The target is a DUF5655 domain-containing protein from Alphaproteobacteria. Its site combines a helical surface, where nonpolar and charged side chains sit close together, with a neighboring loop and strands. The binder is a nanobody (VHH).

Target sequence: MWHSCGVYTIDDLVRKCGANVREAFAALSEAVMAAAADAVVVPQKTRAVFQIRTRFISVYPRKDHLLVGFILPERASNPRFVKIEGPITNVFIHYVRIAKASDVDRDAKAWIKASLPYGRQARLRPNG

Starting nanobody: QVQLQESGGGLVQAGGSLRLSCAASGRTYIIGAMGWFRQAPGKEREFVAAIEFLLDRTYDADSVKGRFAISRDNAKNTVYLQMNSLKPEDTAVYYCAALKIYRLSTRPEEYNYWGQGTQVTVSS

Computed backbone of the complex, before any changes:
């Protein structure tokens, strides 16, 4: 039975999110699973991650948006990127605010696809 | 990775009630939605009801609308099917199923995990 101390849930992570933000999370999850049927969502203490072998997308829920980290092999330019972190070579985490389901658009789906190889790597990649 | 176990089936008179339970175990944090399906002998597996875990939205098949209600226990990884005003045509094996995304799907092929089923028999 899963409810022991230290068990994290998506319910807890999204508890303070508005309905639009929860719908955005559902849309993001669906887009990720459409791109990789073997992906799963994993709740952690303050974020959810999408994972295959390793994690490749991070999601930090906020009251009015999701802060989503996509991995690209180099620094890219797009007005939607609010922050970029490059902790190691060929790993550049691009953060995007996603506040509603329609924010999971063509660009977001391209960023999902670009992040997939990082989830299929046997080696762990530092994130943030 | 996820196991589903149904319980609460049995024999009941027409007009009676039953409550089915489906307990999820294993990597339950990957579940985004759960549903109930049923299969009578010689018939295809038919959608009954579903609930998605993000907004707790539900959807019921027309054949059971107003008589059956799906719900879940937020503290446990368990969903319920309350079945009221049972009819002989509700006689079937009832299957619990789980889906990794937050969708109210009526299509059995979209569900990732399945229970073994529990028999419900409604006598006249």
């Amino acid at each position: 039975m899963w409810h022991s101390c230290g068990v994290y849930t998506i319910d807890d992570l999204v508890r303070k999110c508005g309905a639009n933000v929860r719908e955005a999370f559902a849309a993001l999850s669906e887009a990720v699973m459409a791109a990789a049927a073997d992906a799963v969502v994993v709740p952690q203490k303050t974020r959810a991650v999408f994972q295959i072998r390793t994690r490749f997308i991070s999601v930090y829920p906020r009251k009015d948006h999701l802060l989503v980290g996509f991995i690209l092999p180099e620094r890219a330019s797009n007005p939607r990127f609010v922050k970029i972190e490059g902790p190691i070579t060929n790993v550049f985490i691009h953060y995007v605010r996603i506040a509603k389901a329609s924010d999971v658009d063509r660009d977001a789906k391209a960023w999902i696809k670009a992040s997939l190889p990082y989830g299929r790597q046997a080696r762990l990649r530092p994130n943030g | 990775q996820v196991q589903l176990q149904e319980s609460g089936g049995g024999l009941v008179q027409a007009g009676g009630s039953l409550r089915l339970s489906c307990a999820a175990s294993g990597r339950t944090y990957i579940i985004g939605a759960m549903g109930w399906f049923r299969q009578a002998p010689g018939k295809e597996r038919e959608f009954v009801a579903a609930i998605e875990f993000l907004l707790d939205r539900t959807y019921d098949a027309d054949s059971v609308k107003g008589r059956f209600a799906i719900s879940r226990d937020n503290a446990k990884n368990t969903v319920y099917l309350q079945m009221n005003s049972l009819k002989p045509e509700d006689t079937a094996v009832y299957y619990c199923a789980a889906l990794k995304i937050y969708r109210l799907s009526t299509r059995p092929e979209e569900y990732n995990y399945w229970g073994q089923g529990t028999q419900v028999t409604v006598s006249s």

Numbering runs sequentially along each chain and follows no antibody scheme. All structures and outcomes here are computed predictions, and none is a laboratory measurement. Each mutant is made from the running best, initially the starting nanobody, and compared with it.

## Mutant 1: I101K

If I101K is introduced into CDR3, binding is predicted to weaken sharply. Binder I101 rests against target E30 and M33. Lysine keeps only M33, forming no salt bridge with E30, and binder K100 loses its hydrogen bond to the target's A39 backbone. The position seems to need nonpolar packing despite the acid nearby.

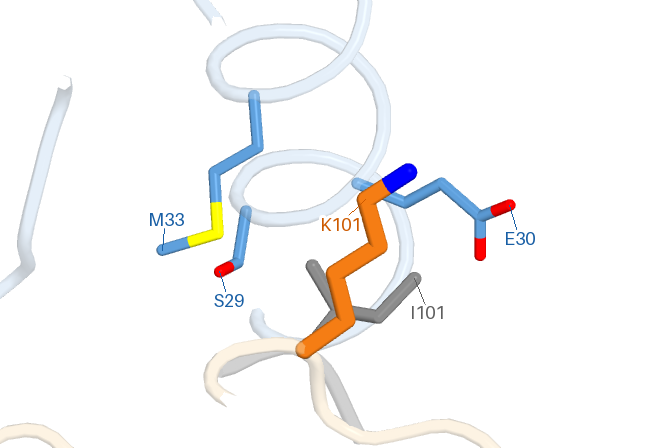
I101K beside target S29, E30 and M33, with the old side chain gray, the new one orange and target residues blue. These views use one predicted model apiece and draw its polar contacts as dashes; some don't hold up in repeat predictions, and the text doesn't count them.

## Mutant 2: Y102R

Y102R, compared with the running best, is predicted to reduce affinity greatly. The CDR3 tyrosine lies against target F25, A26 and S29, whereas the arginine mutant cannot be placed reliably. A flexible, charged side chain is probably a poor substitute for a ring on this largely nonpolar patch.

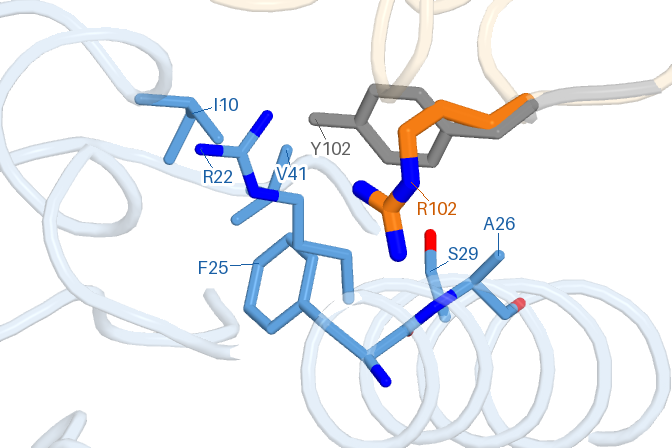
Y102R laid onto the earlier design's pose, near target F25, A26 and S29.

## Mutant 3: Y102H

The predicted effect of Y102H on binding is strongly unfavorable. Tyrosine's packing against target F25, A26 and S29 gives way to an uncertain pose. Histidine is smaller and more polar, which suggests that a ring alone is not enough.

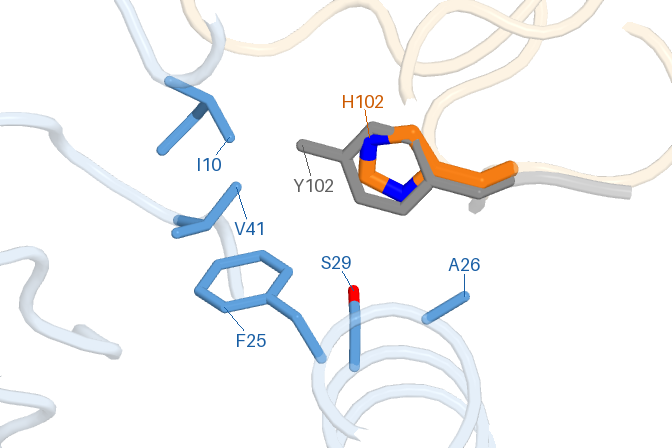
Y102H with target F25, A26 and S29.

## Mutant 4: G26I

With G26I in CDR1, binding is expected to become much weaker. Binder G26 has no stable target contact, yet the mutant lacks a dependable pose. Contacts do not explain this; the loop may need a backbone shape that glycine allows and isoleucine resists.

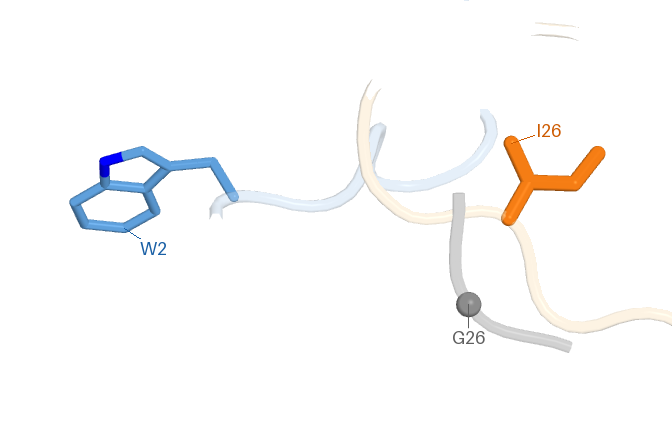
G26I near target W2.

## Mutant 5: T28H and I30Y

T28H with I30Y is predicted to leave affinity about the same. In CDR1, position 28 makes no lasting contact before or after, and tyrosine at 30 meets target V40 as isoleucine does. The larger side chain appears to fit without adding anything, and neither change is kept.

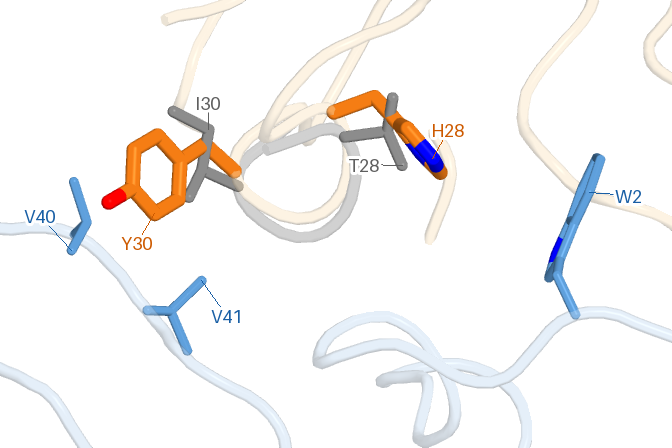
T28H and I30Y with target W2, V40 and V41.

## Mutant 6: I30R and L55Y

The computed effect of I30R with L55Y on binding is very unfavorable. Binder I30 touches target V40, and L55 in CDR2 sits against target A19, R22 and E23. The mutant has no clear placement. Charge at 30, bulk at 55 or both could be responsible.

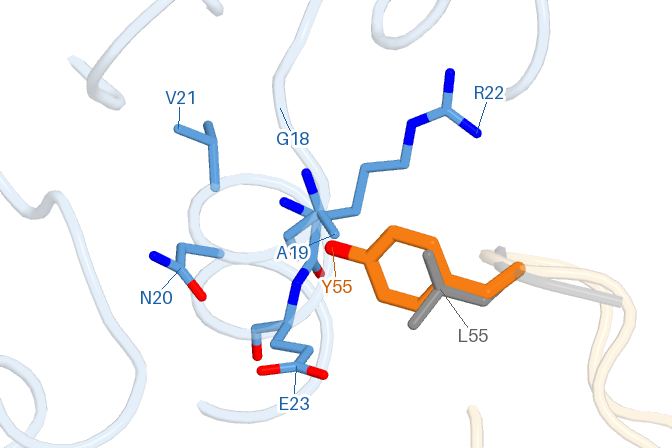
L55Y overlaid on the earlier design's pose, beside target A19, R22 and E23.

## Mutant 7: R27P and I30L

If R27P and I30L enter CDR1, binding is predicted to weaken. Leucine retains isoleucine's contact with target V40, while proline loses arginine's glancing touch on that residue. Proline may constrain the loop, or leucine may fit less well. The starting nanobody remains the running best.

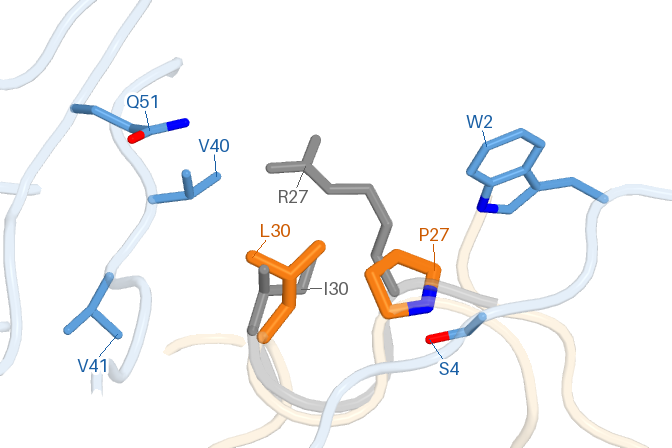
R27P and I30L with target W2, V40 and Q51.

## Mutant 8: L99R

L99R is predicted to enhance affinity. Neither residue at this CDR3 position holds a target contact, but others shift. Binder K100 gains packing against target M33, and binder R103 gains a salt bridge to target E23 and packing against A26, while binder L55 loses E23. The benefit is plausibly indirect, through the way CDR3 sits. L99R is carried forward.

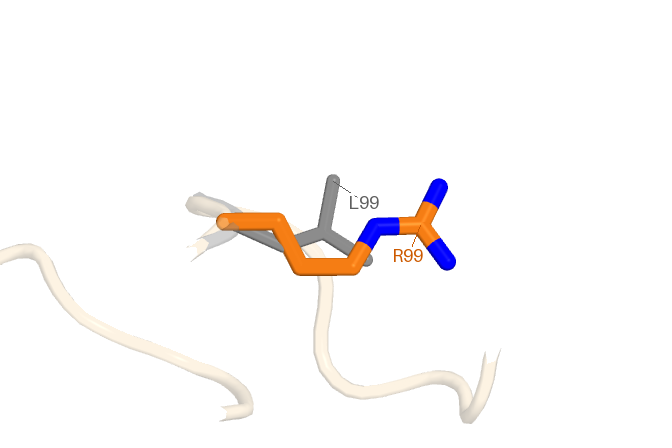
L99R, with no target residue close enough to draw.

## Mutant 9: R27K and Y29L

The modelled effect of R27K with Y29L on binding is strongly unfavorable. Binder R27 only grazes target V40, whereas Y29 lies against target V42 and P43. No reliable pose emerges after the changes. Aromatic rings pack well on proline, making Y29L the likelier cause, though it is not tested alone.

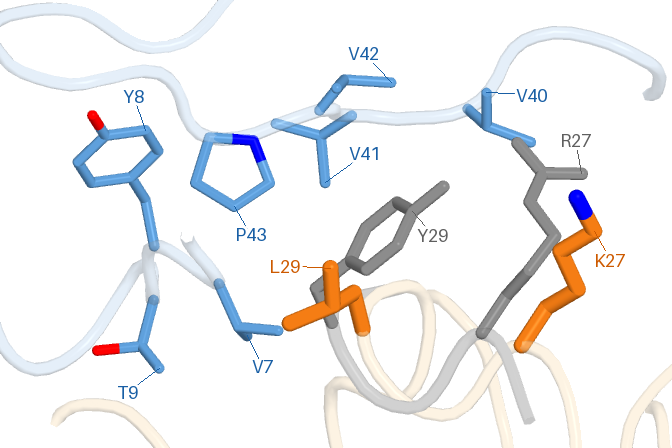
R27K and Y29L with target V40, V42 and P43.

## Mutant 10: Y29L and Y102D

With Y29L and Y102D, predicted binding falls steeply. The binder gives up the rings that cover target V42 and P43 and target F25, A26 and S29, and its placement becomes uncertain. Burying aspartate is probably costly, but either change could account for the loss.

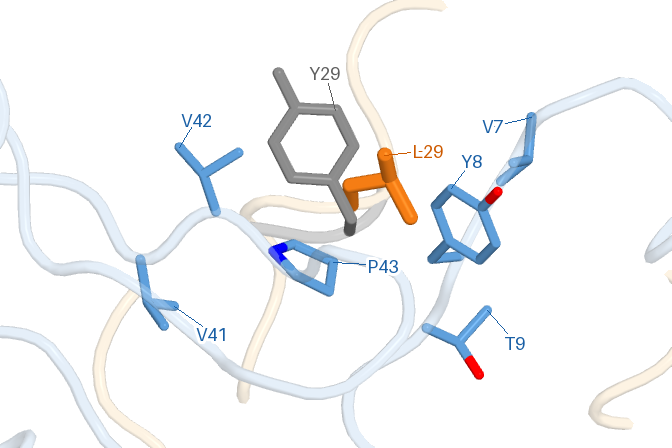
Y29L beside target V41, V42 and P43.

## Mutant 11: R107D

R107D, compared with the running best, is predicted to roughly preserve affinity. Neither arginine nor aspartate at this CDR3 position engages the target steadily, which may be why the charge reversal is tolerated. The running best is unchanged.

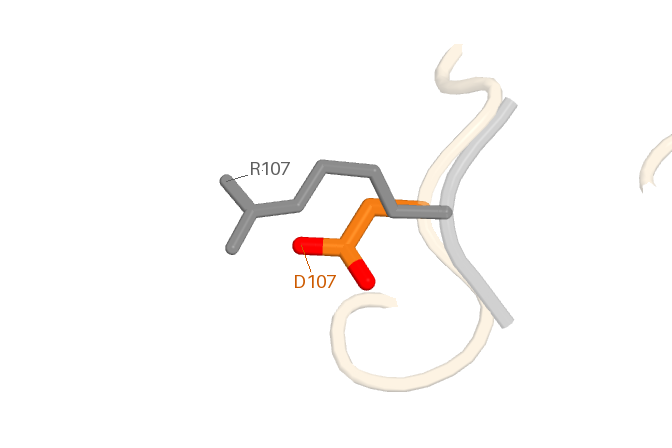
R107D, with no target residue within drawing range.

## Mutant 12: I101V and R107N

The expected effect of I101V with R107N on binding is about neutral. Valine keeps isoleucine's contacts with target E30 and M33, and binder position 107 stays off the interface. Unlike lysine, a smaller branched nonpolar residue seems sufficient at 101. This mutant is not adopted.

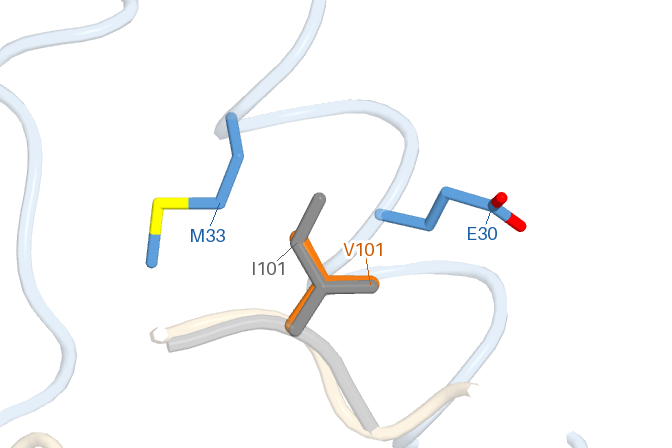
I101V with target E30 and M33.

## Mutant 13: L54M, I101V and P108A

If L54M, I101V and P108A are introduced together, binding is predicted to improve. In CDR2, methionine keeps leucine's packing against target R22 and F25 and its backbone hydrogen bond to R22, while trading A26 for V14. Binder V101 still meets target E30 and M33, and position 108 has no stable contact either way. Flexible methionine may fit better, or removing proline may relax CDR3, but no change is isolated. All three are carried forward.

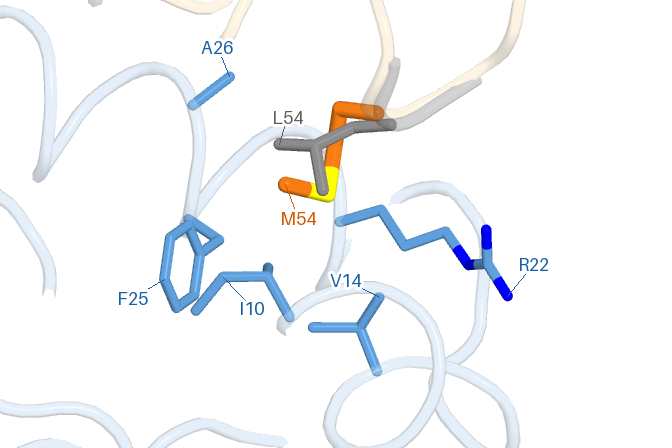
L54M among target V14, R22, F25 and A26.

## Mutant 14: T28V, L55M and Y102V

T28V, L55M and Y102V together are predicted to reduce affinity sharply. Binder T28 has no regular partner, but L55 contacts target A19, R22 and E23, and Y102 contacts target F25, A26 and S29. The mutant's pose is unresolved. Earlier results at 102 point to the lost tyrosine, without excluding the other changes.

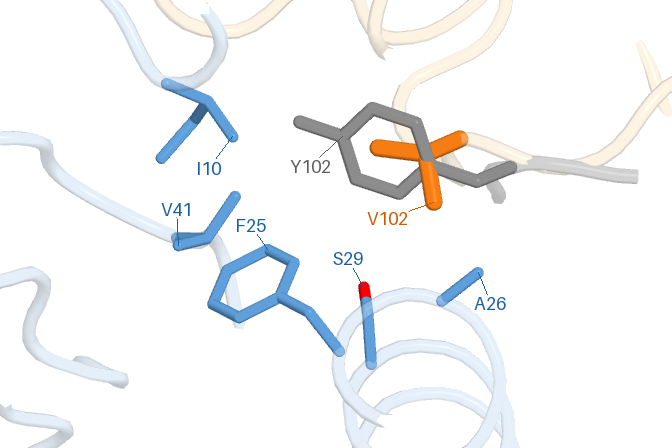
Y102V near target F25, A26 and S29.

## Mutant 15: M54Y and L55H

The computed effect of M54Y with L55H on binding is highly unfavorable. The original CDR2 pair packs around target R22, reaching V14 and F25 from position 54 and A19 and E23 from 55. The mutant finds no convincing placement, perhaps because rigid, more polar rings fit poorly here.

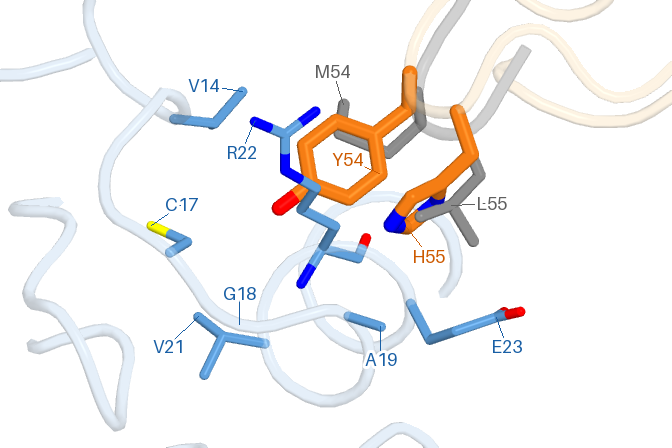
M54Y and L55H laid onto the earlier design's pose, with target V14, A19, R22 and E23.

## Mutant 16: R103L

With R103L in CDR3, binding is expected to weaken greatly. Arginine lies along target A26 and E30 and forms a salt bridge with E30. Leucine cannot pair with an acid, and the pose becomes unreliable, suggesting that charge and reach matter here.

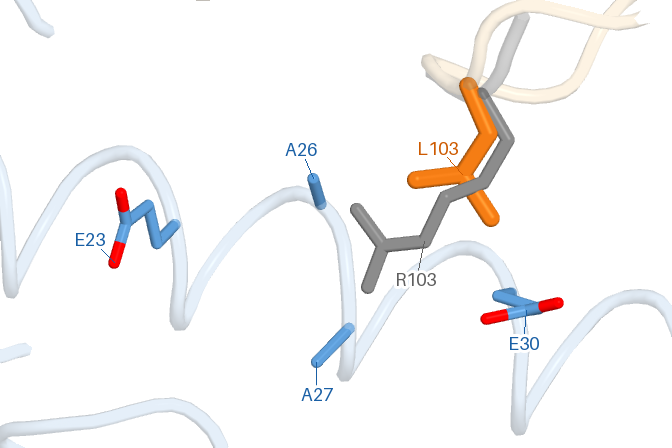
R103L with target E23, A26, A27 and E30.

## Mutant 17: M34T and R107D

M34T with R107D is predicted to enhance affinity. Neither position, in CDR1 and CDR3 respectively, touches the target consistently before or after, so contacts do not explain the gain. R107D alone is neutral in an earlier background, which hints at an indirect effect of M34T or of the combination. Both changes are kept.

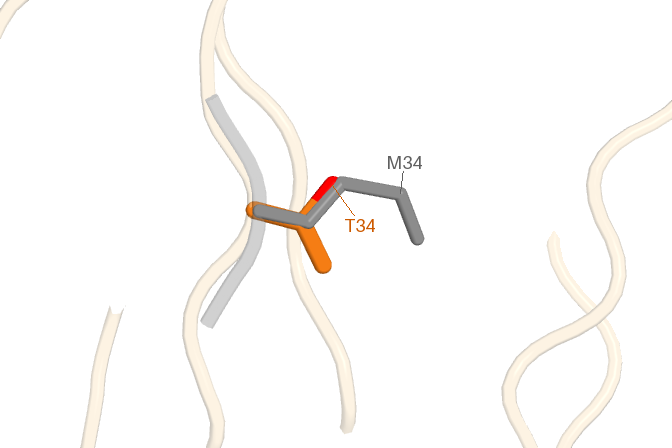
M34T, with no target residue near enough to show.

## The overall best

Mutant 17 is the overall best, carrying M34T, L54M, L99R, I101V, R107D and P108A. Its interface is modelled with confidence, and its predicted binding is far better than the starting nanobody's.

Final sequence: QVQLQESGGGLVQAGGSLRLSCAASGRTYIIGATGWFRQAPGKEREFVAAIEFMLDRTYDADSVKGRFAISRDNAKNTVYLQMNSLKPEDTAVYYCAARKVYRLSTDAEEYNYWGQGTQVTVSS

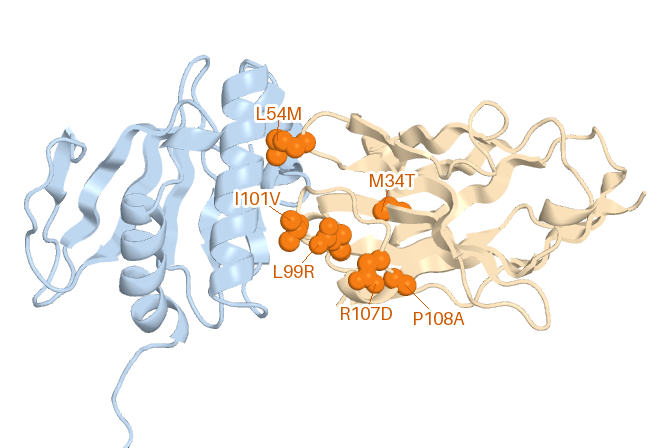
The whole final complex, with the target pale blue, the binder pale orange and side chains that differ from the start as orange spheres.

## What this target wants

The predictions favor a nonpolar center on the target's helical surface. Binder Y102 covers target F25, A26 and S29, and every mutant replacing it fares much worse. Around it, the favored binder residues are methionine or leucine at 54, leucine at 55, and valine or isoleucine at 101. On the strand, binder Y29 covers target V42 and P43, while position 30 accepts isoleucine or tyrosine against target V40.

Polar contacts surround this packing. In the final model, binder R103 pairs with target E23 and E30, and arginine is strongly favored over leucine there. Binder R57 also pairs with target E23, framework R72 and N74 engage target D11, and binder K100 hydrogen-bonds to the target backbone at A37 and A39, although no mutant tests these four positions.

The predictions argue against lysine at binder 101, isoleucine in place of G26, and removing Y102 or R103. Combined changes also caution against losing Y29 or placing rings at both 54 and 55. Every predicted gain preserves the character of the contacting side chains and includes a change at a loop position outside the interface.